# Nanobody mutations at the surface of Imm1

The nanobody covers a surface of the Streptomycetaceae immunity protein Imm1 where helices, strands and loops present aromatic and aliphatic side chains among many acidic ones. All structures and binding outcomes here are computed, not measured.

Target sequence: MGYWGYFAVAESASPLGGLACTRAIPGLTLNRRLSGDWQVWEHPAEPDIEADDLALALAEETGKPALVGFVMDSDCVVIEAADSTNGAWTACLSPKAMAGYLAEDGQQLEDWMLAPEQAAEHAVNWARLTGRQVAMAPLVEVFQKEADPFAEDLFFTLLGSLSLV

Starting nanobody: EVQLVESGGGVVQPGGSLRLSCAASGFEIRTAILYWYRQAAGIERELIASINLVGVTSYVDSVKGRFTISRDNSENTMYLQMNSLRAEDTGLYYCTASRLDGFNRPDLVVAYWGQGTLVTVSS

Predicted starting complex, target first:
């Protein structure tokens, strides 16, 4: 059985687990610090349903862009990204694997997820709001790739392509 | 608490127009697929229109060309513009929002429903 859980990525001078929007989430723990005040926190267990819209809540509370990756069995990741001005957008990593999960629920990938090029455009804009200028092509590639072997590795590749790692 | 509230229903003559609104609270519609259903008396609810996260719309044949679904993410509201109304369009109109929940196994999708707004098309 692969990894189930999520990674929350945001910039804050305070620990992300102690924010108003997160303090009611038991089991949220620091995964790693990034440059500046950027932090990755994780919940490595299946969380309660109360984590809805977490990226937007983080962005509203911190005033900075935020990103959350929901990892499904190490096969794929639901990406929810937000900032306090433009709201949220949704994409995925390992789109073929994600399409498999959605099809079991009678759903179509393109109804839920930005296509890789659209996701990359949103990601470039998201990164710019963090003060980073990033290239379009590596982002398109990350949103197109399938996990080999682990989708959480792709998630951290995405963070690298956003110049956060 | 998630809530969807429809408004804009009423009585209208055949051939007339009506605009329904569905105001959302407790979540951002930007992250949801949005739907309109209608229910005539004594009949099962019918999906009539949808709009996905990237703005692609779909319609049942009976309303295609006459009805337009739209969303305004900044107002957290979706709409149904109904033109060239017919007697058979009479019924309760419900808005629905579906959202991904990556941890809600086995169902990845959670749906929320409004209470409905009545549209009566009569001469």
């Amino acid at each position: 059985m692969g990894y189930w859980g999520y990674f929350a990525v945001a910039e804050s001078a305070s620990p992300l687990g102690g924010l108003a929007c997160t303090r009611a989430i038991p089991g949220l723990t620091l995964n790693r610090r990034l440059s500046g005040d950027w932090q990755v926190w994780e919940h490595p267990a299946e969380p309660d349903i109360e984590a809805d819209d977490l990226a937007l809540a983080l962005a509203e509370e911190t005033g900075k862009p935020a990103l959350v990756g929901f990892v499904m069995d190490s096969d794929c990741v639901v990406i929810e990204a937000a900032d306090s001005t433009n709201g949220a957008w949704t994409a995925c990593l390992s789109p073929k694997a994600m399409a498999g999960y959605l099809a079991e629920d009678g759903q179509q990938l393109e109804d839920w997820m930005l296509a890789p090029e659209q996701a990359a455009e949103h990601a470039v804009n998201w990164a710019r709001l963090t003060g980073r200028q990033v290239a379009m092509a590596p982002l398109v590639e990350v949103f197109q790739k399938e996990a080999d072997p682990f989708a959480e590795d792709l998630f951290f590749t995405l963070l690298g392509s956003l110049s956060l790692v | 608490e998630v809530q969807l509230v429809e408004s804009g229903g009423g009585v209208v003559q055949p051939g007339g127009s009506l605009r329904l609104s569905c105001a959302a609270s407790g979540f951002e519609i930007r992250t949801a697929i949005l739907y309109w259903y209608r229910q005539a008396a004594g009949i099962e609810r019918e999906l009539i229109a949808s709009i996905n996260l990237v703005g692609v719309t779909s319609y049942v044949d009976s309303v295609k060309g006459r009805f337009t679904i739209s969303r305004d993410n900044s107002e957290n509201t979706m709409y149904l513009q109904m033109n060239s109304l017919r007697a058979e369009d009479t019924g309760l109109y419900y808005c629905t929002a579906s959202r991904l929940d990556g941890f809600n196994r086995p169902d990845l999708v959670v749906a929320y429903w409004g209470q409905g707004t009545l549209v009566t098309v009569s001469s």

Numbering is sequential along each chain, not by an antibody scheme. Residues are the nanobody's unless marked as the target's. Each mutant is compared with the parent, the best design so far.

## Is aspartate in place of Leu100 harmful or helpful?

Result: Very harmful, the prediction says. Leu100 in CDR3 rests against target Trp112, whereas the mutant has no reliable pose. A charge probably suits this hydrophobic contact poorly.

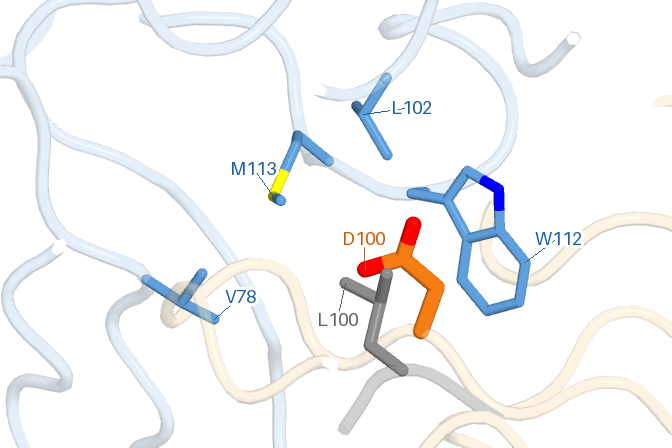
Aspartate (orange) in place of Leu100 (gray), overlaid on the parent's pose, with target Val78, Leu102 and Trp112 (blue). Each close-up shows one of several predicted models, with close polar atoms joined by dashes; a bond that most other predictions lack is treated as absent in the text.

## Should valine in place of Leu100 and alanine in place of Val109 leave binding intact, or change it?

Result: Change it, much for the worse, by prediction. Both original CDR3 residues touch target Trp112, and Val109's backbone hydrogen-bonds to target Asp105. The mutant cannot be placed confidently, perhaps because shorter side chains cover the tryptophan less well.

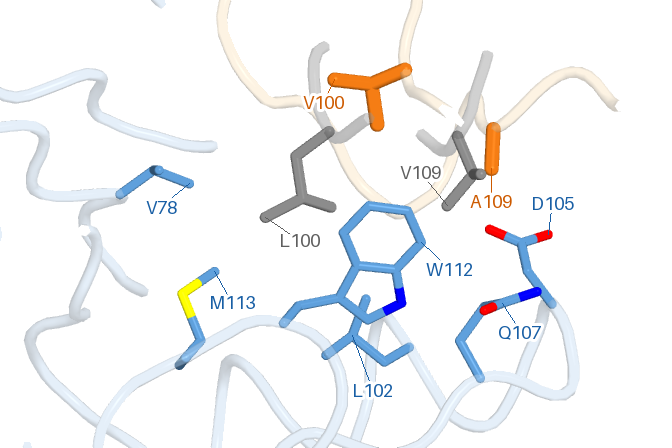
Valine at 100 and alanine at 109, with target Asp105 and Trp112.

## Is alanine in place of Leu53 likely to strengthen binding?

Result: Yes, predicted binding improves, and this mutant becomes the parent. Either CDR2 residue touches target Trp112 and shares a backbone hydrogen bond with target Asp111, so the contacts do not explain the gain.

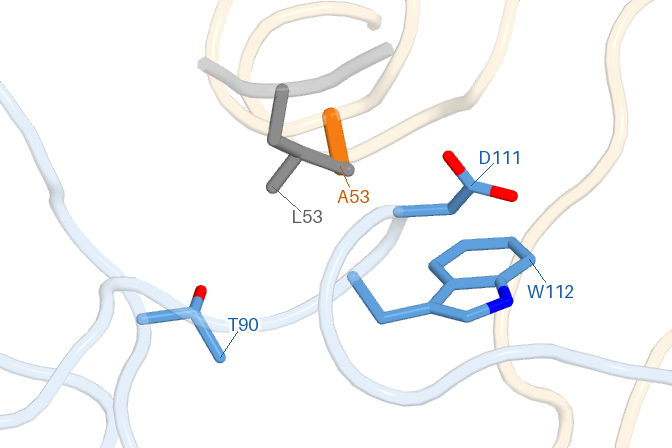
Alanine in place of Leu53, with target Asp111 and Trp112.

## Do valine in place of Ile33 and proline in place of Ala53 strengthen binding?

Result: No, computed binding gets much weaker. Ile33 in CDR1 lies against target Asp111 and Trp112, but the mutant yields no dependable pose. Proline lacks an amide hydrogen and could break Ala53's backbone bond to target Asp111, though neither mutation is tested alone.

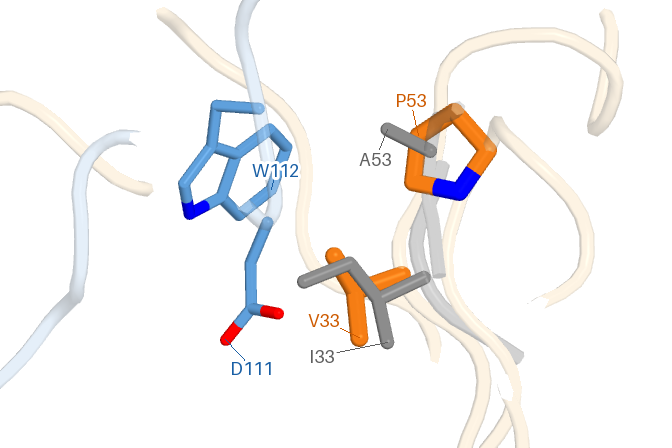
Valine at 33 and proline at 53, with target Asp111 and Trp112.

## True or false: with histidine in place of Glu28 and leucine in place of Gly102, mutant and parent bind about equally?

Result: False; the mutant is predicted to bind far better and becomes the parent. Gly102 in CDR3 only grazes target Phe70, while leucine nestles against target Phe70, Met72 and Val78. In CDR1, histidine removes a negative charge beside target Asp53.

Arg30 also gains salt bridges to target Asp53 and Glu80 and a hydrogen bond to target Thr90, although Ser98 and Phe103 lose some packing. Hydrophobic burial and reduced repulsion may both contribute.

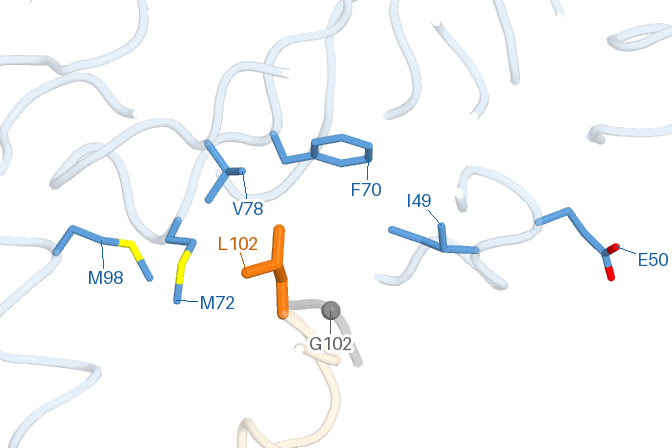
Leucine in place of Gly102, with target Phe70, Met72 and Val78.

## Is binding diminished with glutamate in place of Val54, glycine in place of Arg99 and leucine in place of Phe103?

Result: Yes, modelled binding is greatly diminished. In the parent, Val54 touches target Met113 and Leu114, Arg99 pairs with target Asp52, and Phe103 meets target Trp4 and Pro47. No trustworthy pose remains to show which change matters.

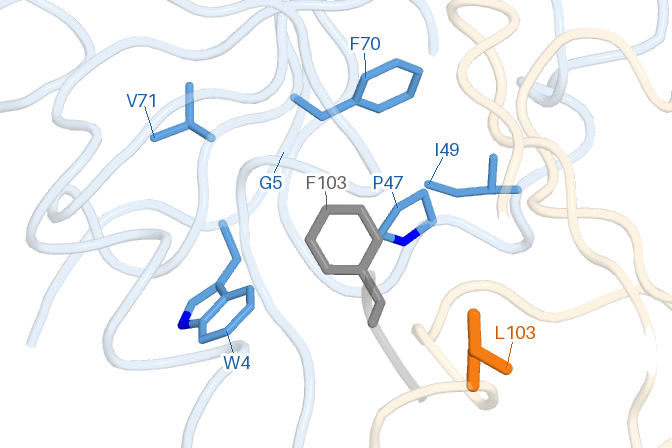
Leucine in place of Phe103, overlaid on the parent's pose, with target Trp4, Pro47 and Phe70.

## Are leucine in place of Arg30, tyrosine in place of Leu102 and glycine in place of Leu108 harmful or helpful?

Result: Very harmful, as computed. Leu30 touches target Leu56 and Ala88 but cannot form arginine's salt bridges. Tyr102 trades contact with target Met72 for a hydrogen bond to target Glu80. Gly108 abandons target Tyr101, and the backbone bonds from positions 108 and 109 to target Asp105 disappear, possibly because glycine loosens the loop.

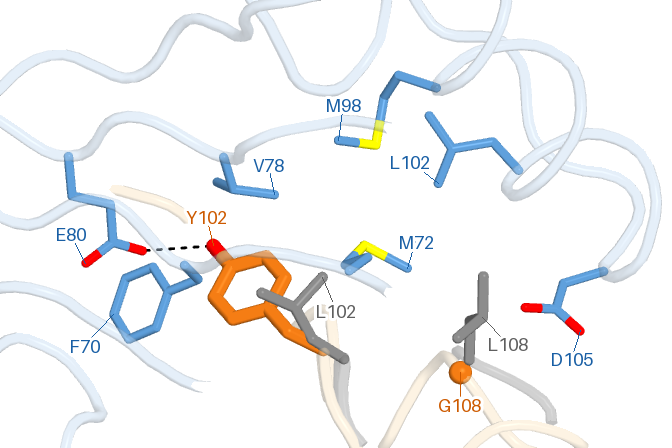
Tyrosine at 102 and glycine at 108, with target Phe70, Glu80 and Asp105.

## Should threonine in place of Asn52, arginine in place of Asp107 and lysine in place of Leu108 preserve binding, or change it?

Result: Change it, with a large predicted loss. Arg107 replaces a like-charge pairing with salt bridges to target Glu104 and Asp105. However, Thr52 drops the hydrogen bond to target Asp111, Lys108 finds no lasting contact, and Val109 loses its bond to target Asp105. These losses seem to outweigh the better charge match.

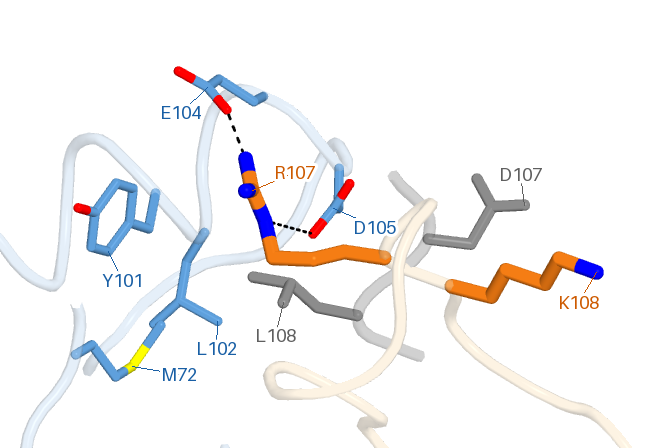
Arginine at 107 and lysine at 108, with target Tyr101, Glu104 and Asp105.

## Are arginine in place of Ile33, valine in place of Ala53 and methionine in place of Leu102 likely to strengthen binding?

Result: No, they are expected to weaken it greatly. Val53 and Met102 keep the parent's contacts, and Arg33 adds a salt bridge to target Asp111 and a hydrogen bond to target Gln107. Arg30 loses its bridge to target Glu80, but the contacts hardly explain so large a drop.

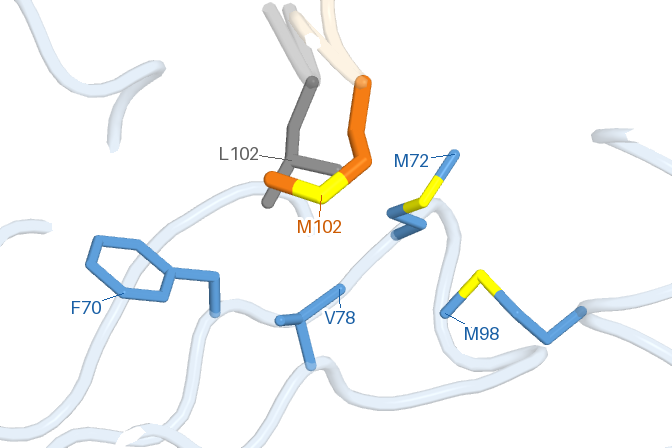
Methionine in place of Leu102, with target Phe70, Met72 and Val78.

## Do isoleucine in place of Ser98, tyrosine in place of Leu102 and aspartate in place of Leu108 strengthen binding?

Result: No, predicted binding gets weaker. Ile98 makes fuller contact with target Trp112, but Tyr102 loses target Met72. Asp108 leaves target Tyr101 and probably repels target Asp105, whose backbone bonds with positions 108 and 109 vanish.

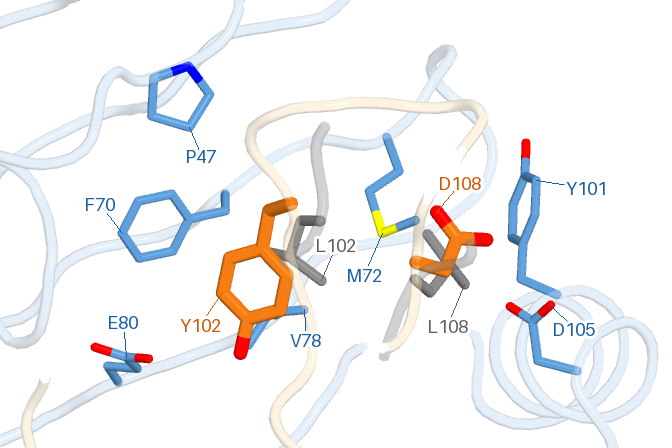
Tyrosine at 102 and aspartate at 108, with target Phe70, Tyr101 and Asp105.

## True or false: with lysine in place of Phe27 and histidine in place of Asn52, mutant and parent bind about equally?

Result: False; the mutant is computed to bind far worse. Lys27 leans more closely on target Asp52, and His52 still hydrogen-bonds to target Asp111. Yet Ala53 loses its backbone bond to that aspartate, Val54 leaves target Leu114, and Arg30 releases target Thr90. The bulkier histidine may displace CDR2, or losing phenylalanine may unsettle CDR1.

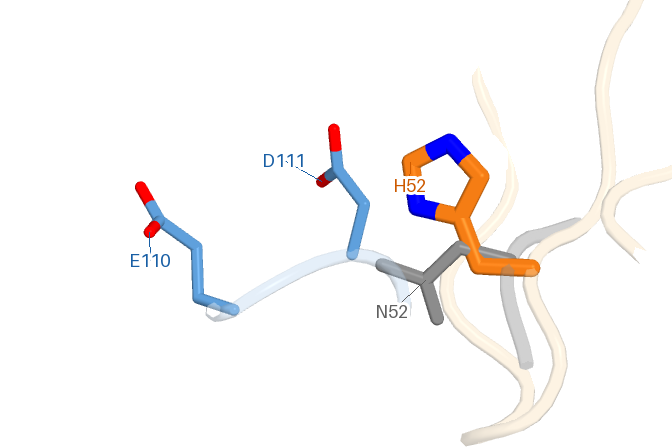
Histidine in place of Asn52, with target Glu110 and Asp111.

## Is binding diminished with lysine in place of Arg30, alanine in place of Ile33 and isoleucine in place of Arg99?

Result: Yes, sharply, in the prediction. Lys30 retains only the contact with target Ala88, suggesting that charge alone cannot replace arginine's branched hydrogen-bonding tip. Ala33 no longer reaches target Asp111, and Ile99 forfeits the salt bridge to target Asp52.

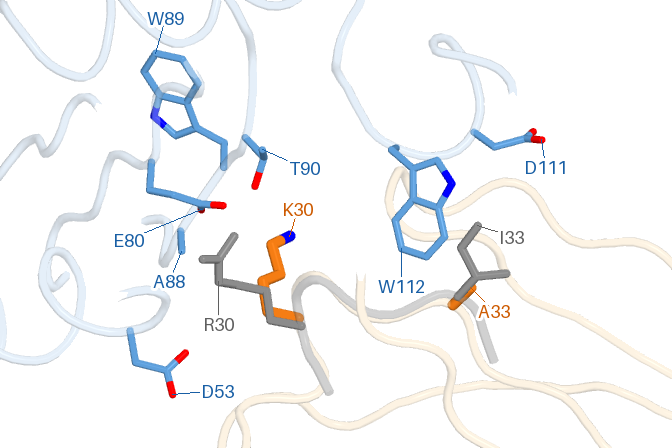
Lysine at 30 and alanine at 33, with target Asp53, Glu80 and Asp111.

## Are leucine in place of Arg30, isoleucine in place of Ala53 and methionine in place of Ser98 harmful or helpful?

Result: Harmful, as modelled. Ile53 keeps alanine's contacts, Met98 settles against target Trp112, and His28 and Thr31 gain hydrogen bonds to target Asp53. These apparently fail to offset the loss of Arg30's polar network and of Val54's contact with target Met113.

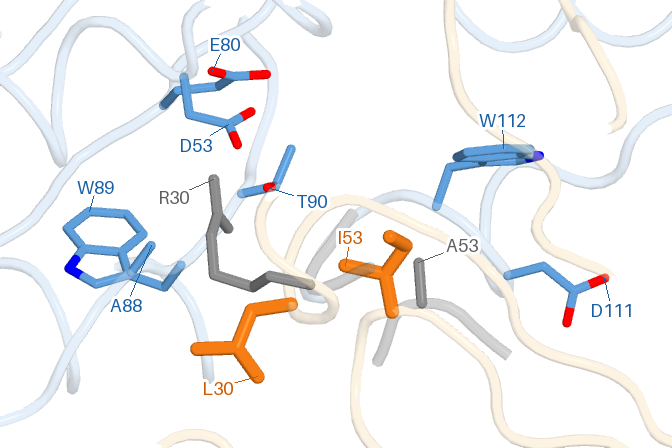
Leucine at 30 and isoleucine at 53, with target Asp53, Glu80 and Trp112.

## Should serine in place of His28, leucine in place of Ser98 and glutamate in place of Pro106 leave binding intact, or change it?

Result: Change it for the better, by prediction, and this mutant becomes the parent. Where histidine simply touches target Asp53, Ser28 hydrogen-bonds to it and adds a backbone bond to target Asp52. Leu98 lies against target Trp112, which serine only brushes. Glu106, like proline, makes no persistent target contact, so the other two mutations are the likelier contributors, though none is isolated.

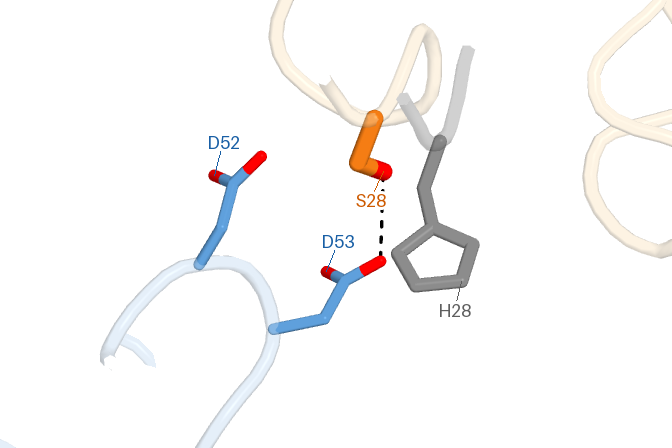
Serine in place of His28, with target Asp52 and Asp53.

## Are isoleucine in place of Ser28, valine in place of Ile33 and arginine in place of Ala53 likely to strengthen binding?

Result: No, weaker binding is expected. Arg53 gains a salt bridge to target Glu80 and a hydrogen bond to target Thr90. This seems insufficient when Ile28 gives up serine's hydrogen bonds, Val33 loses target Asp111, and Val54 loses target Met113.

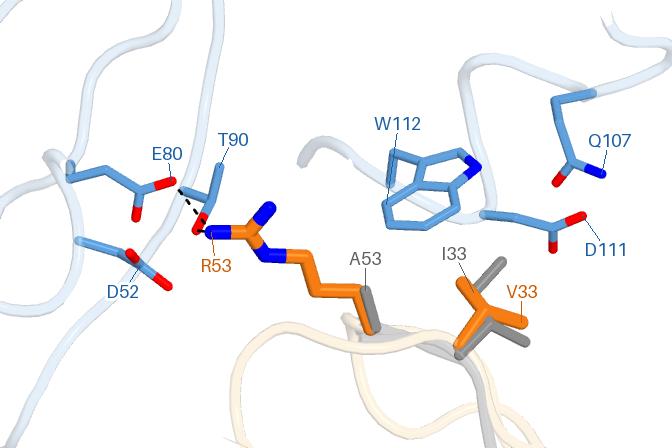
Arginine at 53 and valine at 33, with target Glu80, Thr90 and Trp112.

## Does isoleucine in place of Leu98 strengthen binding?

Result: No, predicted binding stays about the same, and the parent is kept. Both isomers rest on target Trp112, which seems to accept either shape. An added contact between the nanobody's Leu102 and target Met72 brings no clear benefit.

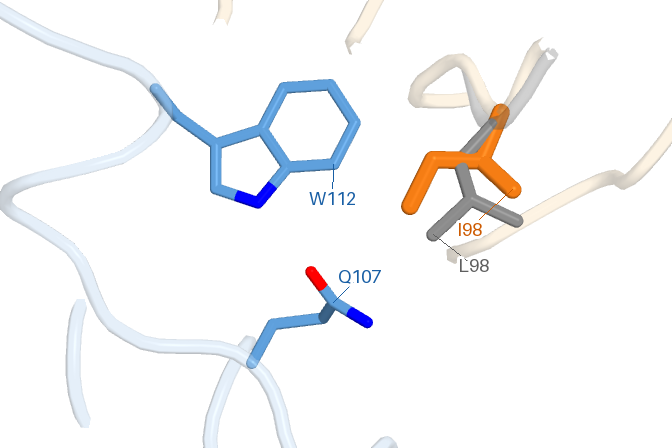
Isoleucine in place of Leu98, with target Gln107 and Trp112.

## The final design and what Imm1 wants

The best design overall: EVQLVESGGGVVQPGGSLRLSCAASGFSIRTAILYWYRQAAGIERELIASINAVGVTSYVDSVKGRFTISRDNSENTMYLQMNSLRAEDTGLYYCTALRLDLFNREDLVVAYWGQGTLVTVSS

It carries serine in place of Glu28, alanine in place of Leu53, leucine in place of Ser98, leucine in place of Gly102 and glutamate in place of Pro106. Its interface is modelled with confidence, and it is predicted to bind far better than the start.

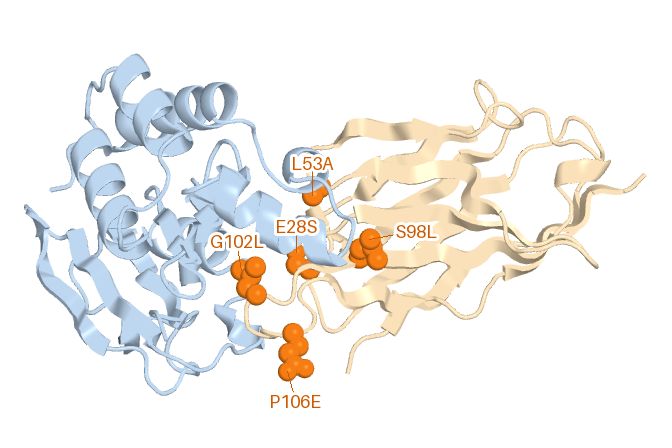
The final complex, with the target pale blue, the nanobody pale orange and side chains that differ from the start as orange spheres.

The predictions favor aliphatic side chains around target Trp112: Ile33, Leu100, and leucine or isoleucine at 98. They also favor leucine at 102 against target Phe70 and Val78, and at 108 against target Tyr101. For the target's acidic residues, they prefer Ser28 beside Asp52 and Asp53, Arg30 bridging Asp53 and Glu80, and Asn52 with a small Ala53 bonding to Asp111.

They disfavor aspartate at 100, and combinations that remove Arg30 or break the backbone bonds to target Asp105 and Asp111, even when new salt bridges form. Most mutations are tested in groups, so the firmest single-position lessons concern 53, 98 and 100.